The target was a hemerythrin-like domain-containing protein from Myxococcota.

Target sequence: MEPTPQIPREDWAAHPNFPAQTLLLGSHENFRILARQVLDLASAHPERAERLFRRWMFAMGSHERYEESKLYPYLSRRWGVSMAPLEAGHEALAERKRAVLDAFERSHEQDRLDRALRDFGDTLRAHLDLEERTVIPLLLELSPDEFADYYALPIRTLLERMSASRSLS

Starting minibinder sequence: MKEEFREKLRKLVRKLAKKYDEEYSDEEIEDLVDEMLSMLRGYVRRFIIGSDNFDEAFEKQVDRFLKSMEKIMARR

Computed backbone of the complex, before any changes:
Amino acid sequence: MEPTPQIPREDWAAHPNFPAQTLLLGSHENFRILARQVLDLASAHPERAERLFRRWMFAMGSHERYEESKLYPYLSRRWGVSMAPLEAGHEALAERKRAVLDAFERSHEQDRLDRALRDFGDTLRAHLDLEERTVIPLLLELSPDEFADYYALPIRTLLERMSASRSLS
Amino acid sequence: MKEEFREKLRKLVRKLAKKYDEEYSDEEIEDLVDEMLSMLRGYVRRFIIGSDNFDEAFEKQVDRFLKSMEKIMARR
Repeated sequence: MEPTPQIPREDWAAHPNFPAQTLLLGSHENFRILARQVLDLASAHPERAERLFRRWMFAMGSHERYEESKLYPYLSRRWGVSMAPLEAGHEALAERKRAVLDAFERSHEQDRLDRALRDFGDTLRAHLDLEERTVIPLLLELSPDEFADYYALPIRTLLERMSASRSLS
Repeated sequence: MKEEFREKLRKLVRKLAKKYDEEYSDEEIEDLVDEMLSMLRGYVRRFIIGSDNFDEAFEKQVDRFLKSMEKIMARR
């Protein structure tokens, strides 16, 4: 039985498969940036902050569905590992999303909204950090043929999402 | 940068679509290229620390990504 890959972050950039992982890592960074922008807007522009947060939820939801339907099952089958900690992170994030939406809908209590957004951001960062530490090593150690087969999954998922969105309009 | 790298990304997307016997409109291809560029931009912001020129660092990262994908696609 092959050992589960564990590659520390400082060793990722030297790996020959790493340049192809930059879409996942960049996507995660964009989610972090957007979450920070919502927090920064919340005091002065709460209506704009809420619109931005709902956009964040739509994009992240698509990302989470890709992970649970495609990425996690693939890696679980290939390496014999459980993705339950990452799925639990999605559940925790869902709870924080609900708290943020509730805070936007109530009569305005700025301190409550700020706490909900900070807790959401902390939960997001913890989840994305764990996911990167778990998933990136598993992807880096795929054979060239396995990596080629894997890499089509996120592109096809993105194309499928765009096709479904076009049908709704 | 931009048009040279965009054209290479369009070709990459078309090759992937053909590999899976799928067809996409020109508009769909442009939207996907925009999304991929957005992801690559996010990577540069987080992981390319100390660059004095963001646009130069971004173009280098797009090129690195495309070269990696060329190797992947050459394996079939």

Every structure and every verdict on binding below came from computation, not measurement.

The first candidate carried L32Y and M36G, and its predicted association with the target was on par with that of the starting design, which remained the template. In the binder's second helix, Leu32 had packed against target Leu159 and Met162, whereas tyrosine kept only Leu159. Binder Met36 had only grazed target Leu23 and Ile155, and glycine still grazed Leu23, so there may have been little to lose.

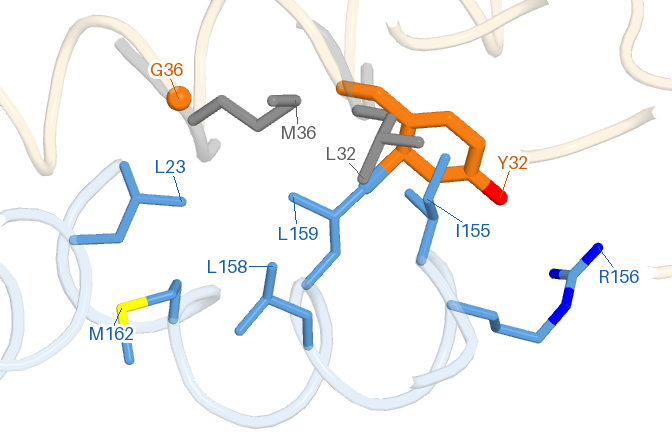
L32Y and M36G near target Leu23, Leu159 and Met162, with old side chains gray, new ones orange and target residues blue. These views use one predicted model apiece and draw its polar contacts as dashes; the description keeps to bonds found in a majority of the models.

Once E35G was in the sequence, predicted affinity was unchanged, and the template stayed. Glu35, also in the second helix, had made only glancing contact with target Arg161, and glycine merely brushed Met162 and Arg166. The position appeared to be peripheral.

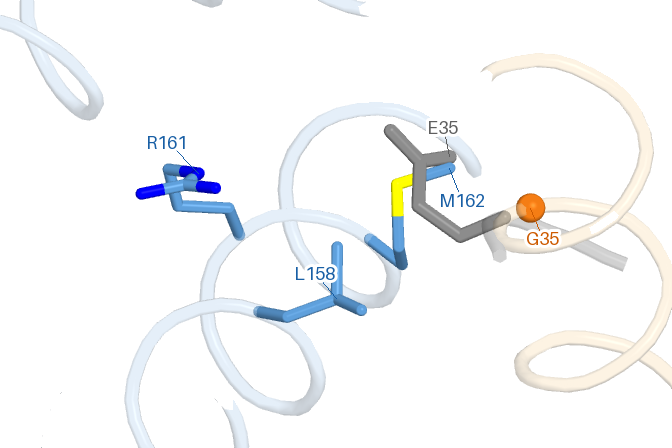
E35G near target Leu158, Arg161 and Met162.

The F65Y candidate was predicted to bind better and became the template. Phe65, in the binder's third helix, had rested on target Ala20, Leu23 and Tyr151, and tyrosine retained the first two. The mutation preserved the aromatic ring and added a hydroxyl, but no new hydrogen bond appeared, so the contacts did not explain the gain.

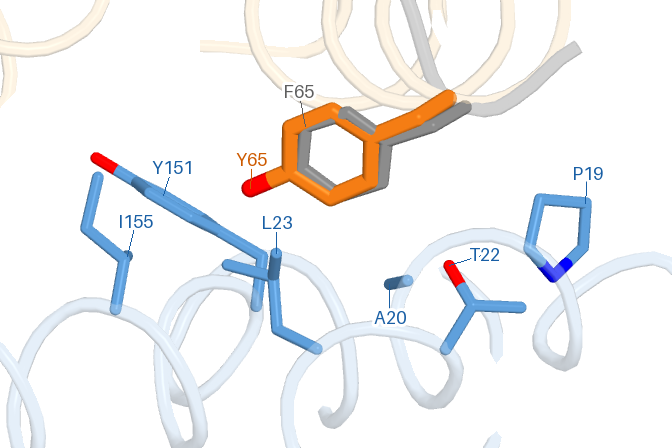
F65Y near target Ala20, Leu23 and Tyr151.

Against the new template, Y65M likely lost on binding by a wide margin and was discarded. Where tyrosine had packed on target Ala20 and Leu23, methionine only skimmed Pro19, Thr22 and Tyr151. Hydrophobicity alone seemed insufficient here: a broad, rigid ring probably covered this patch in a way that a thin, flexible chain could not.

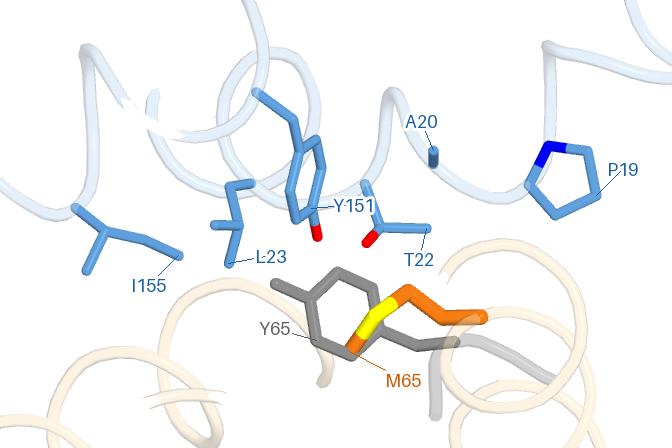
Y65M near target Pro19, Ala20, Thr22, Leu23 and Tyr151.

Following M39L, the binder was expected to hold the target less tightly, so Met39 stayed. Both side chains packed from the second helix against target Leu23, Ser27 and Leu158. Elsewhere, binder Gln61 lost its hydrogen bond to target Thr22. Leucine's branched shape may have shifted the fit, although the unchanged local contacts offered no clear cause.

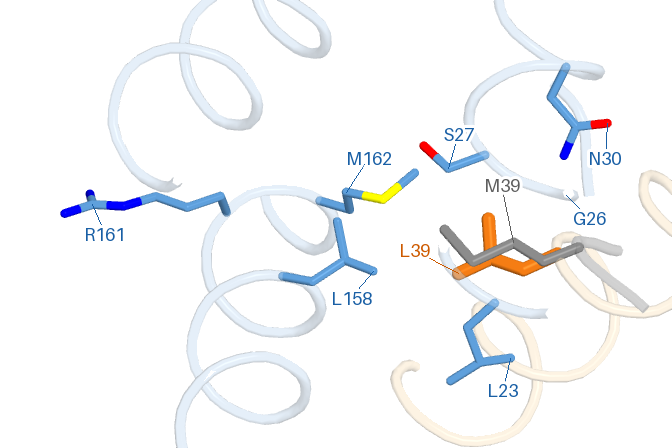
M39L near target Leu23, Ser27 and Leu158.

In the G42Y candidate, the modelled interaction was weakened, and the mutation was dropped. Gly42, in the second helix, had lain close to target Gly26, Glu29 and Asn30 while hardly touching them. Tyrosine packed on all three and on Ile33, but binder Ser38 lost both its hydrogen bonds to target Asn30. The added bulk probably disturbed a close approach between helices, at a cost the extra packing did not repay.

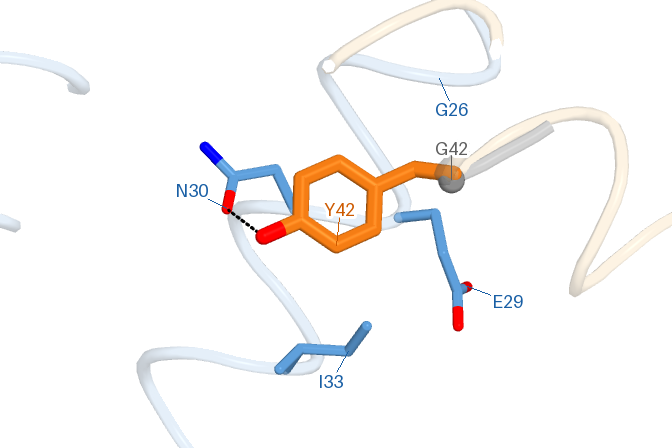
G42Y near target Gly26, Glu29, Asn30 and Ile33.

For the binder carrying L40I and R75H, predicted association was favored over the template's, and both mutations were carried forward. In the second helix, isoleucine kept Leu40's contact with target Leu23 and added Thr22. Near the end of the third helix, histidine still packed on target Pro144 but gave up Arg75's salt bridge to Asp145. Binder Tyr20 and Arg46 also gained hydrogen bonds to the target backbone, at Asp149 and Leu25 respectively. A snugger fit at position 40 was plausible, but neither mutation was tested alone.

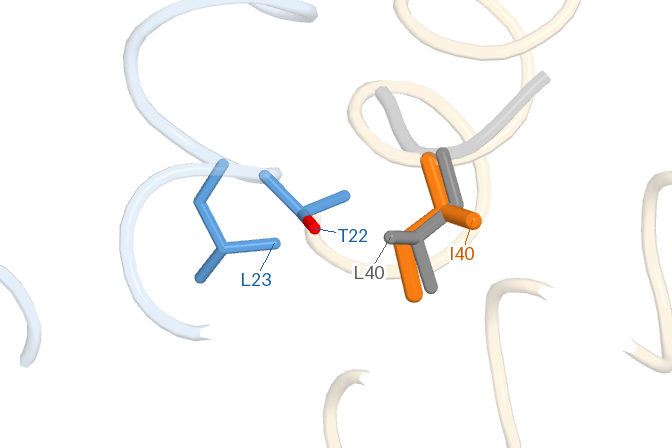
L40I near target Thr22 and Leu23.

Once R46H and H75M were introduced, computed affinity was lower, and neither was kept. Arg46, in the second helix, had formed a salt bridge with target Glu132 and a hydrogen bond to the Leu25 backbone, despite lying near the positive Arg9 and Arg32. The shorter, largely neutral histidine hydrogen-bonded to Arg9 and Glu29 instead. Methionine at position 75 preserved the packing on target Pro144, making the lost salt bridge the likelier, though unproven, cause.

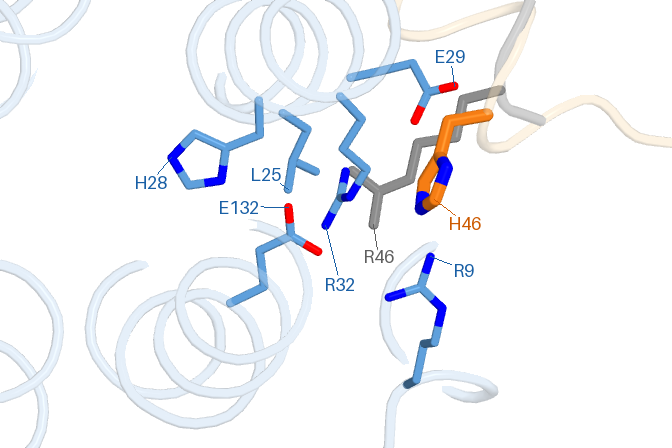
R46H near target Arg9, Leu25, Glu29, Arg32 and Glu132.

The R76K candidate brought no predicted gain or loss, leaving the template in place. The binder's last residue traded a salt bridge with target Asp145 for packing against Ala148. Chain ends are often mobile and exposed to water, which may explain why that charge pair counted for little.

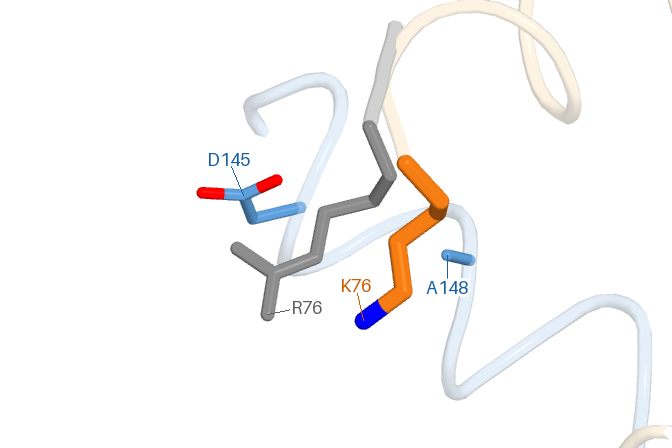
R76K near target Asp145 and Ala148.

Against the template, L32D likely tied on binding and was not adopted. Leucine had packed on target Ile155, Leu158, Leu159 and Met162. Aspartate kept only Leu159 but formed a salt bridge with Arg156, while binder Glu22 lost its own bridge to that arginine. Tolerance of so drastic a change suggested that position 32 mattered less than its hydrophobic contacts implied.

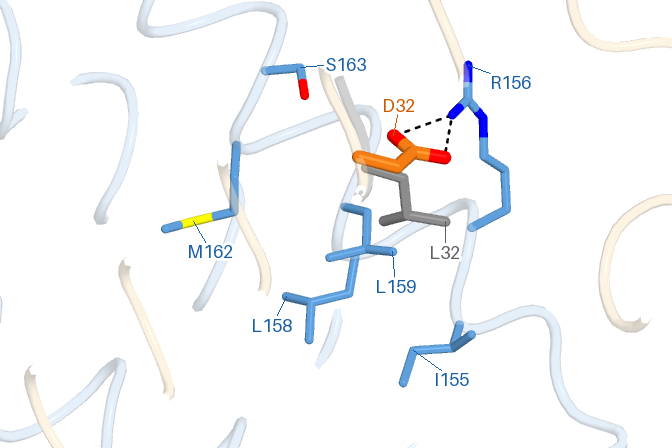
L32D near target Ile155, Arg156, Leu158, Leu159 and Met162.

Following E35S, the binder was predicted to bind about as tightly as the template, which was retained. Glu35 formed a salt bridge with target Arg161 in this template, whereas serine only brushed Ser163 and Arg166. As with glycine earlier, the acidic side chain appeared dispensable.

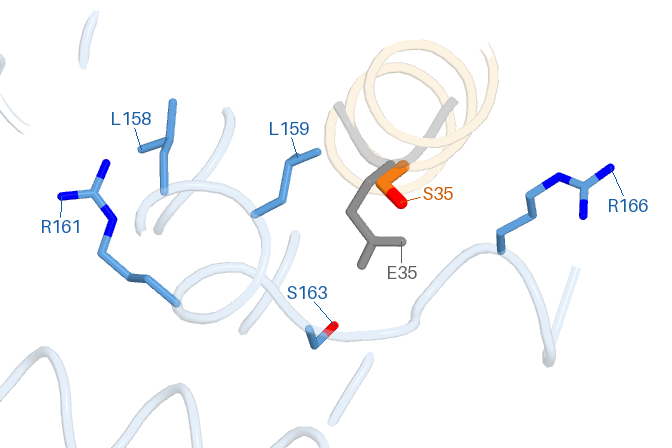
E35S near target Arg161, Ser163 and Arg166.

In the candidate combining G42R and H75W, the predicted interaction was greatly weakened, and both mutations were rejected. Tryptophan packed on target Pro144, as histidine had. Arginine, in place of the barely engaged glycine, pressed against target Gly26, Glu29 and Ile33 and hydrogen-bonded to Asn30, while binder Ser38 again lost both its bonds to Asn30. The echo of G42Y pointed to crowding at position 42, although a contribution from tryptophan could not be excluded.

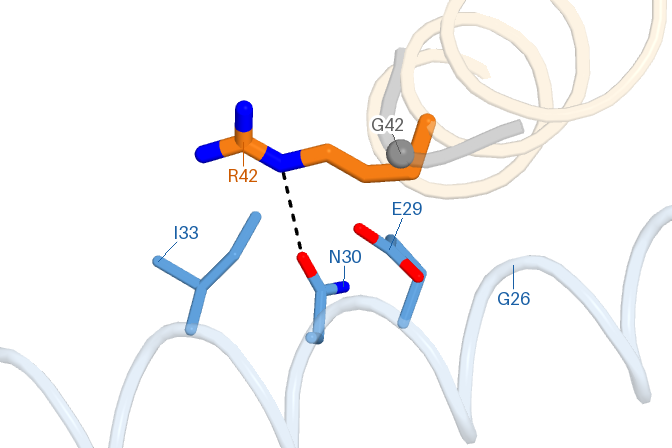
G42R near target Gly26, Glu29, Asn30 and Ile33.

For the binder carrying F47L, predicted association was disfavored relative to the template, so Phe47 stayed. Its ring had reached from the second helix to target Leu25, while leucine made no lasting contact with the target. Binder Ile40 and Gln61 also lost their contacts with target Thr22. The smaller side chain was probably too short to secure this part of the interface.

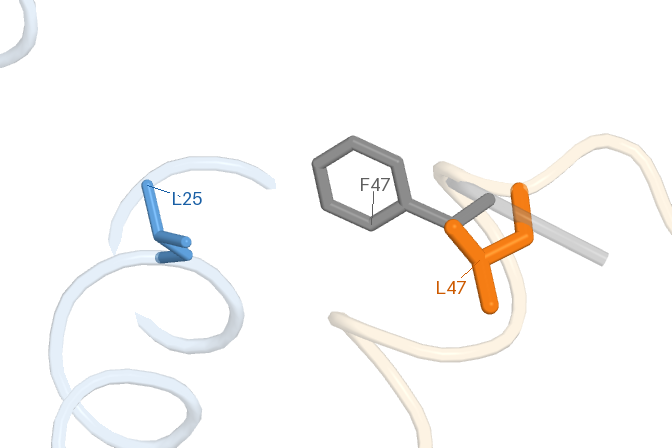
F47L near target Leu25.

Once Y43F was in the sequence, predicted affinity was higher, and this candidate became the template. Both rings packed from the second helix against target Phe18, Thr22 and Leu25. The hydroxyl had made no hydrogen bond to the target, so removing it may have avoided burying an unpaired polar group on a mostly nonpolar patch. Nearby, binder Phe47 gained packing on target Trp12, and binder Arg46 exchanged its bonds with target Leu25 and Glu132 for salt bridges with Glu29 and Asp129.

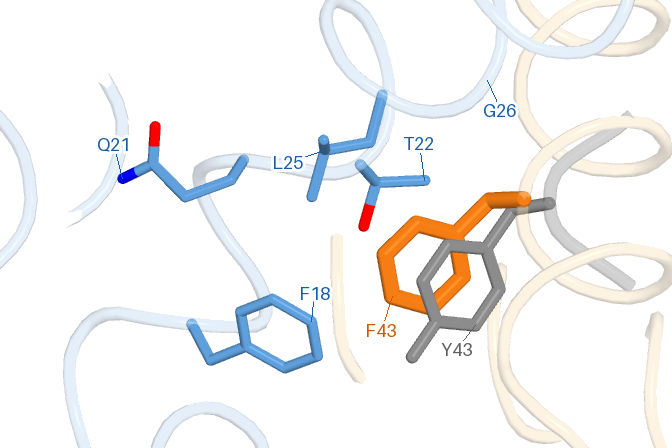
Y43F near target Phe18, Thr22 and Leu25.

The H75F candidate was computed to bind neither better nor worse, and histidine was retained. Phenylalanine packed on target Pro144, like every other residue tried at this position, so that contact seemed to demand no particular chemistry.

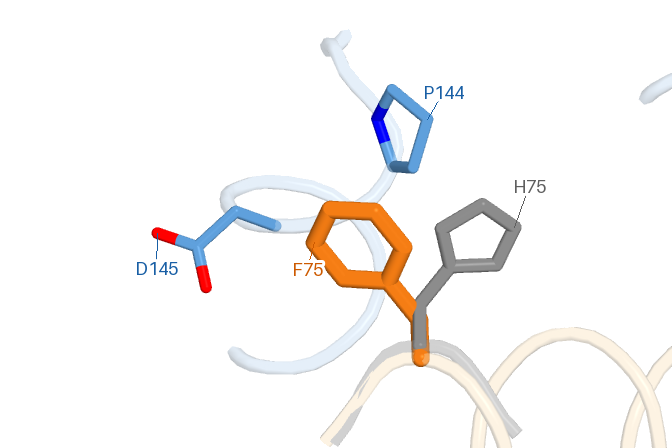
H75F near target Pro144 and Asp145.

Against the template, L32I with M39N likely tied on binding, and the pair was set aside. Isoleucine kept leucine's contact with target Leu159 but lost Leu158 and Met162. Asparagine, like Met39, packed on target Leu23 and Ser27, and it replaced the Leu158 contact with a hydrogen bond to Asn30. That bond may have offset the lost packing, though the two mutations could not be judged separately.

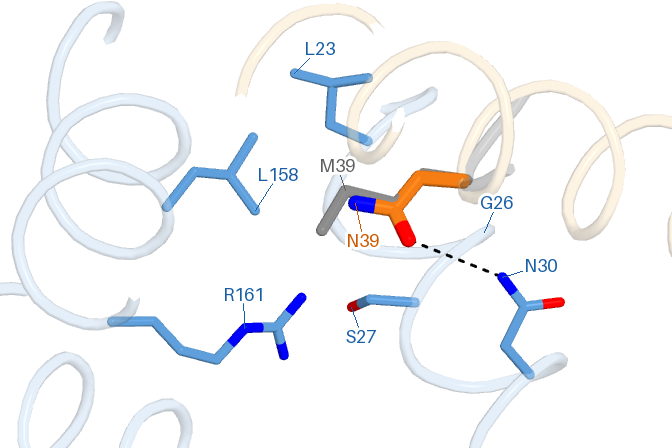
M39N near target Leu23, Ser27, Asn30 and Leu158.

Following S38Y and R46L, the binder was expected to bind less tightly, and the template stood. At position 38, tyrosine kept the backbone hydrogen bond to target Asn30 but replaced serine's side-chain bond with packing. Leucine at position 46 still lay against target Glu29 but could not form arginine's salt bridges to Glu29 and Asp129. Either loss could have mattered, and relieving the repulsion from target Arg9 and Arg32 evidently did not compensate.

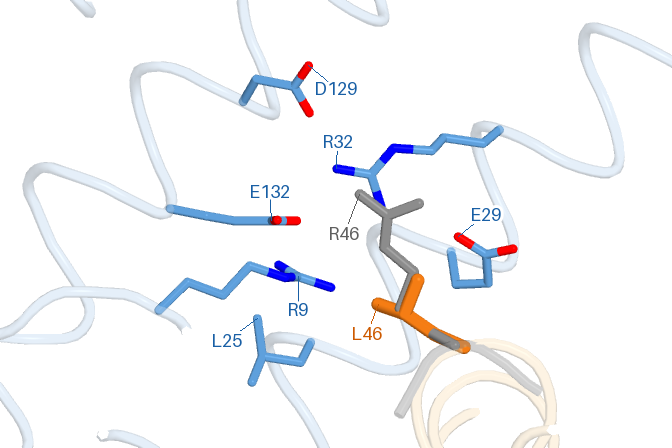
R46L near target Arg9, Glu29, Arg32 and Asp129.

In the M39F candidate, the modelled interaction was preserved, and the template was unchanged. Phenylalanine kept methionine's packing on target Leu23 and Ser27 and swapped Leu158 for Gly26. Since a bulky ring was tolerated, size alone could not account for the earlier result with leucine.

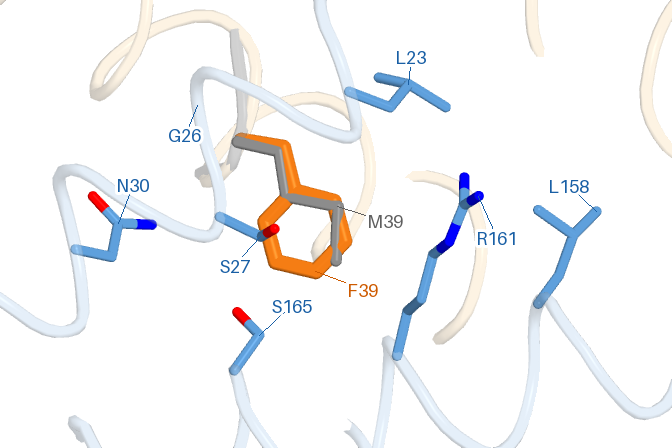
M39F near target Leu23, Gly26, Ser27 and Leu158.

The best design overall was the Y43F candidate, which carried L40I, Y43F, F65Y and R75H. It was predicted to bind far better than the starting design, with a confidently modelled interface.

Final sequence: MKEEFREKLRKLVRKLAKKYDEEYSDEEIEDLVDEMLSMIRGFVRRFIIGSDNFDEAFEKQVDRYLKSMEKIMAHR

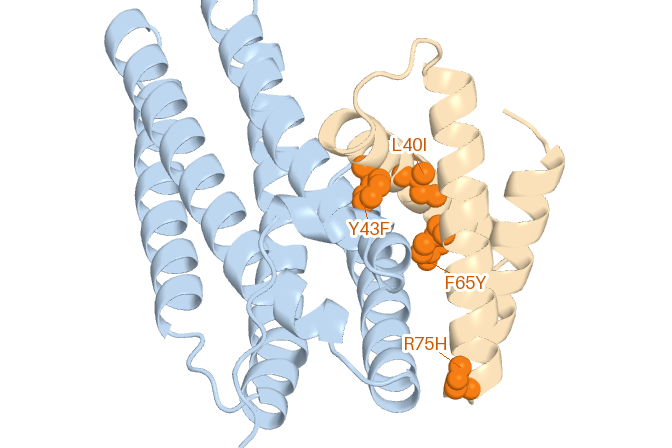
The final complex, with the target pale blue, the binder pale orange and the side chains that differ from the start as orange spheres.

Against this target, the predictions favored aromatic rings on the largely nonpolar surface running from target Phe18 to Leu25. Binder position 43 did better with phenylalanine than tyrosine, position 47 with phenylalanine than leucine, and position 65 with tyrosine than phenylalanine, while methionine there was far worse. Ile40 packed on the same surface, although its apparent benefit was shared with His75. Position 39 accepted methionine, phenylalanine and, alongside L32I, asparagine, but not leucine.

Beside that surface, the predictions favored leaving glycine at binder position 42, where large side chains coincided with the loss of binder Ser38's hydrogen bonds to target Asn30. They also supported keeping Ser38 and a long, positive Arg46 that could reach the target's acidic residues, though both were replaced only in double mutants. Binder positions 32, 35 and 76 tolerated every substitution tried, and position 75 took phenylalanine as readily as histidine. The changes to avoid were those that shrank the aromatic anchors, crowded position 42 or stripped away the polar contacts around target Glu29 and Asn30.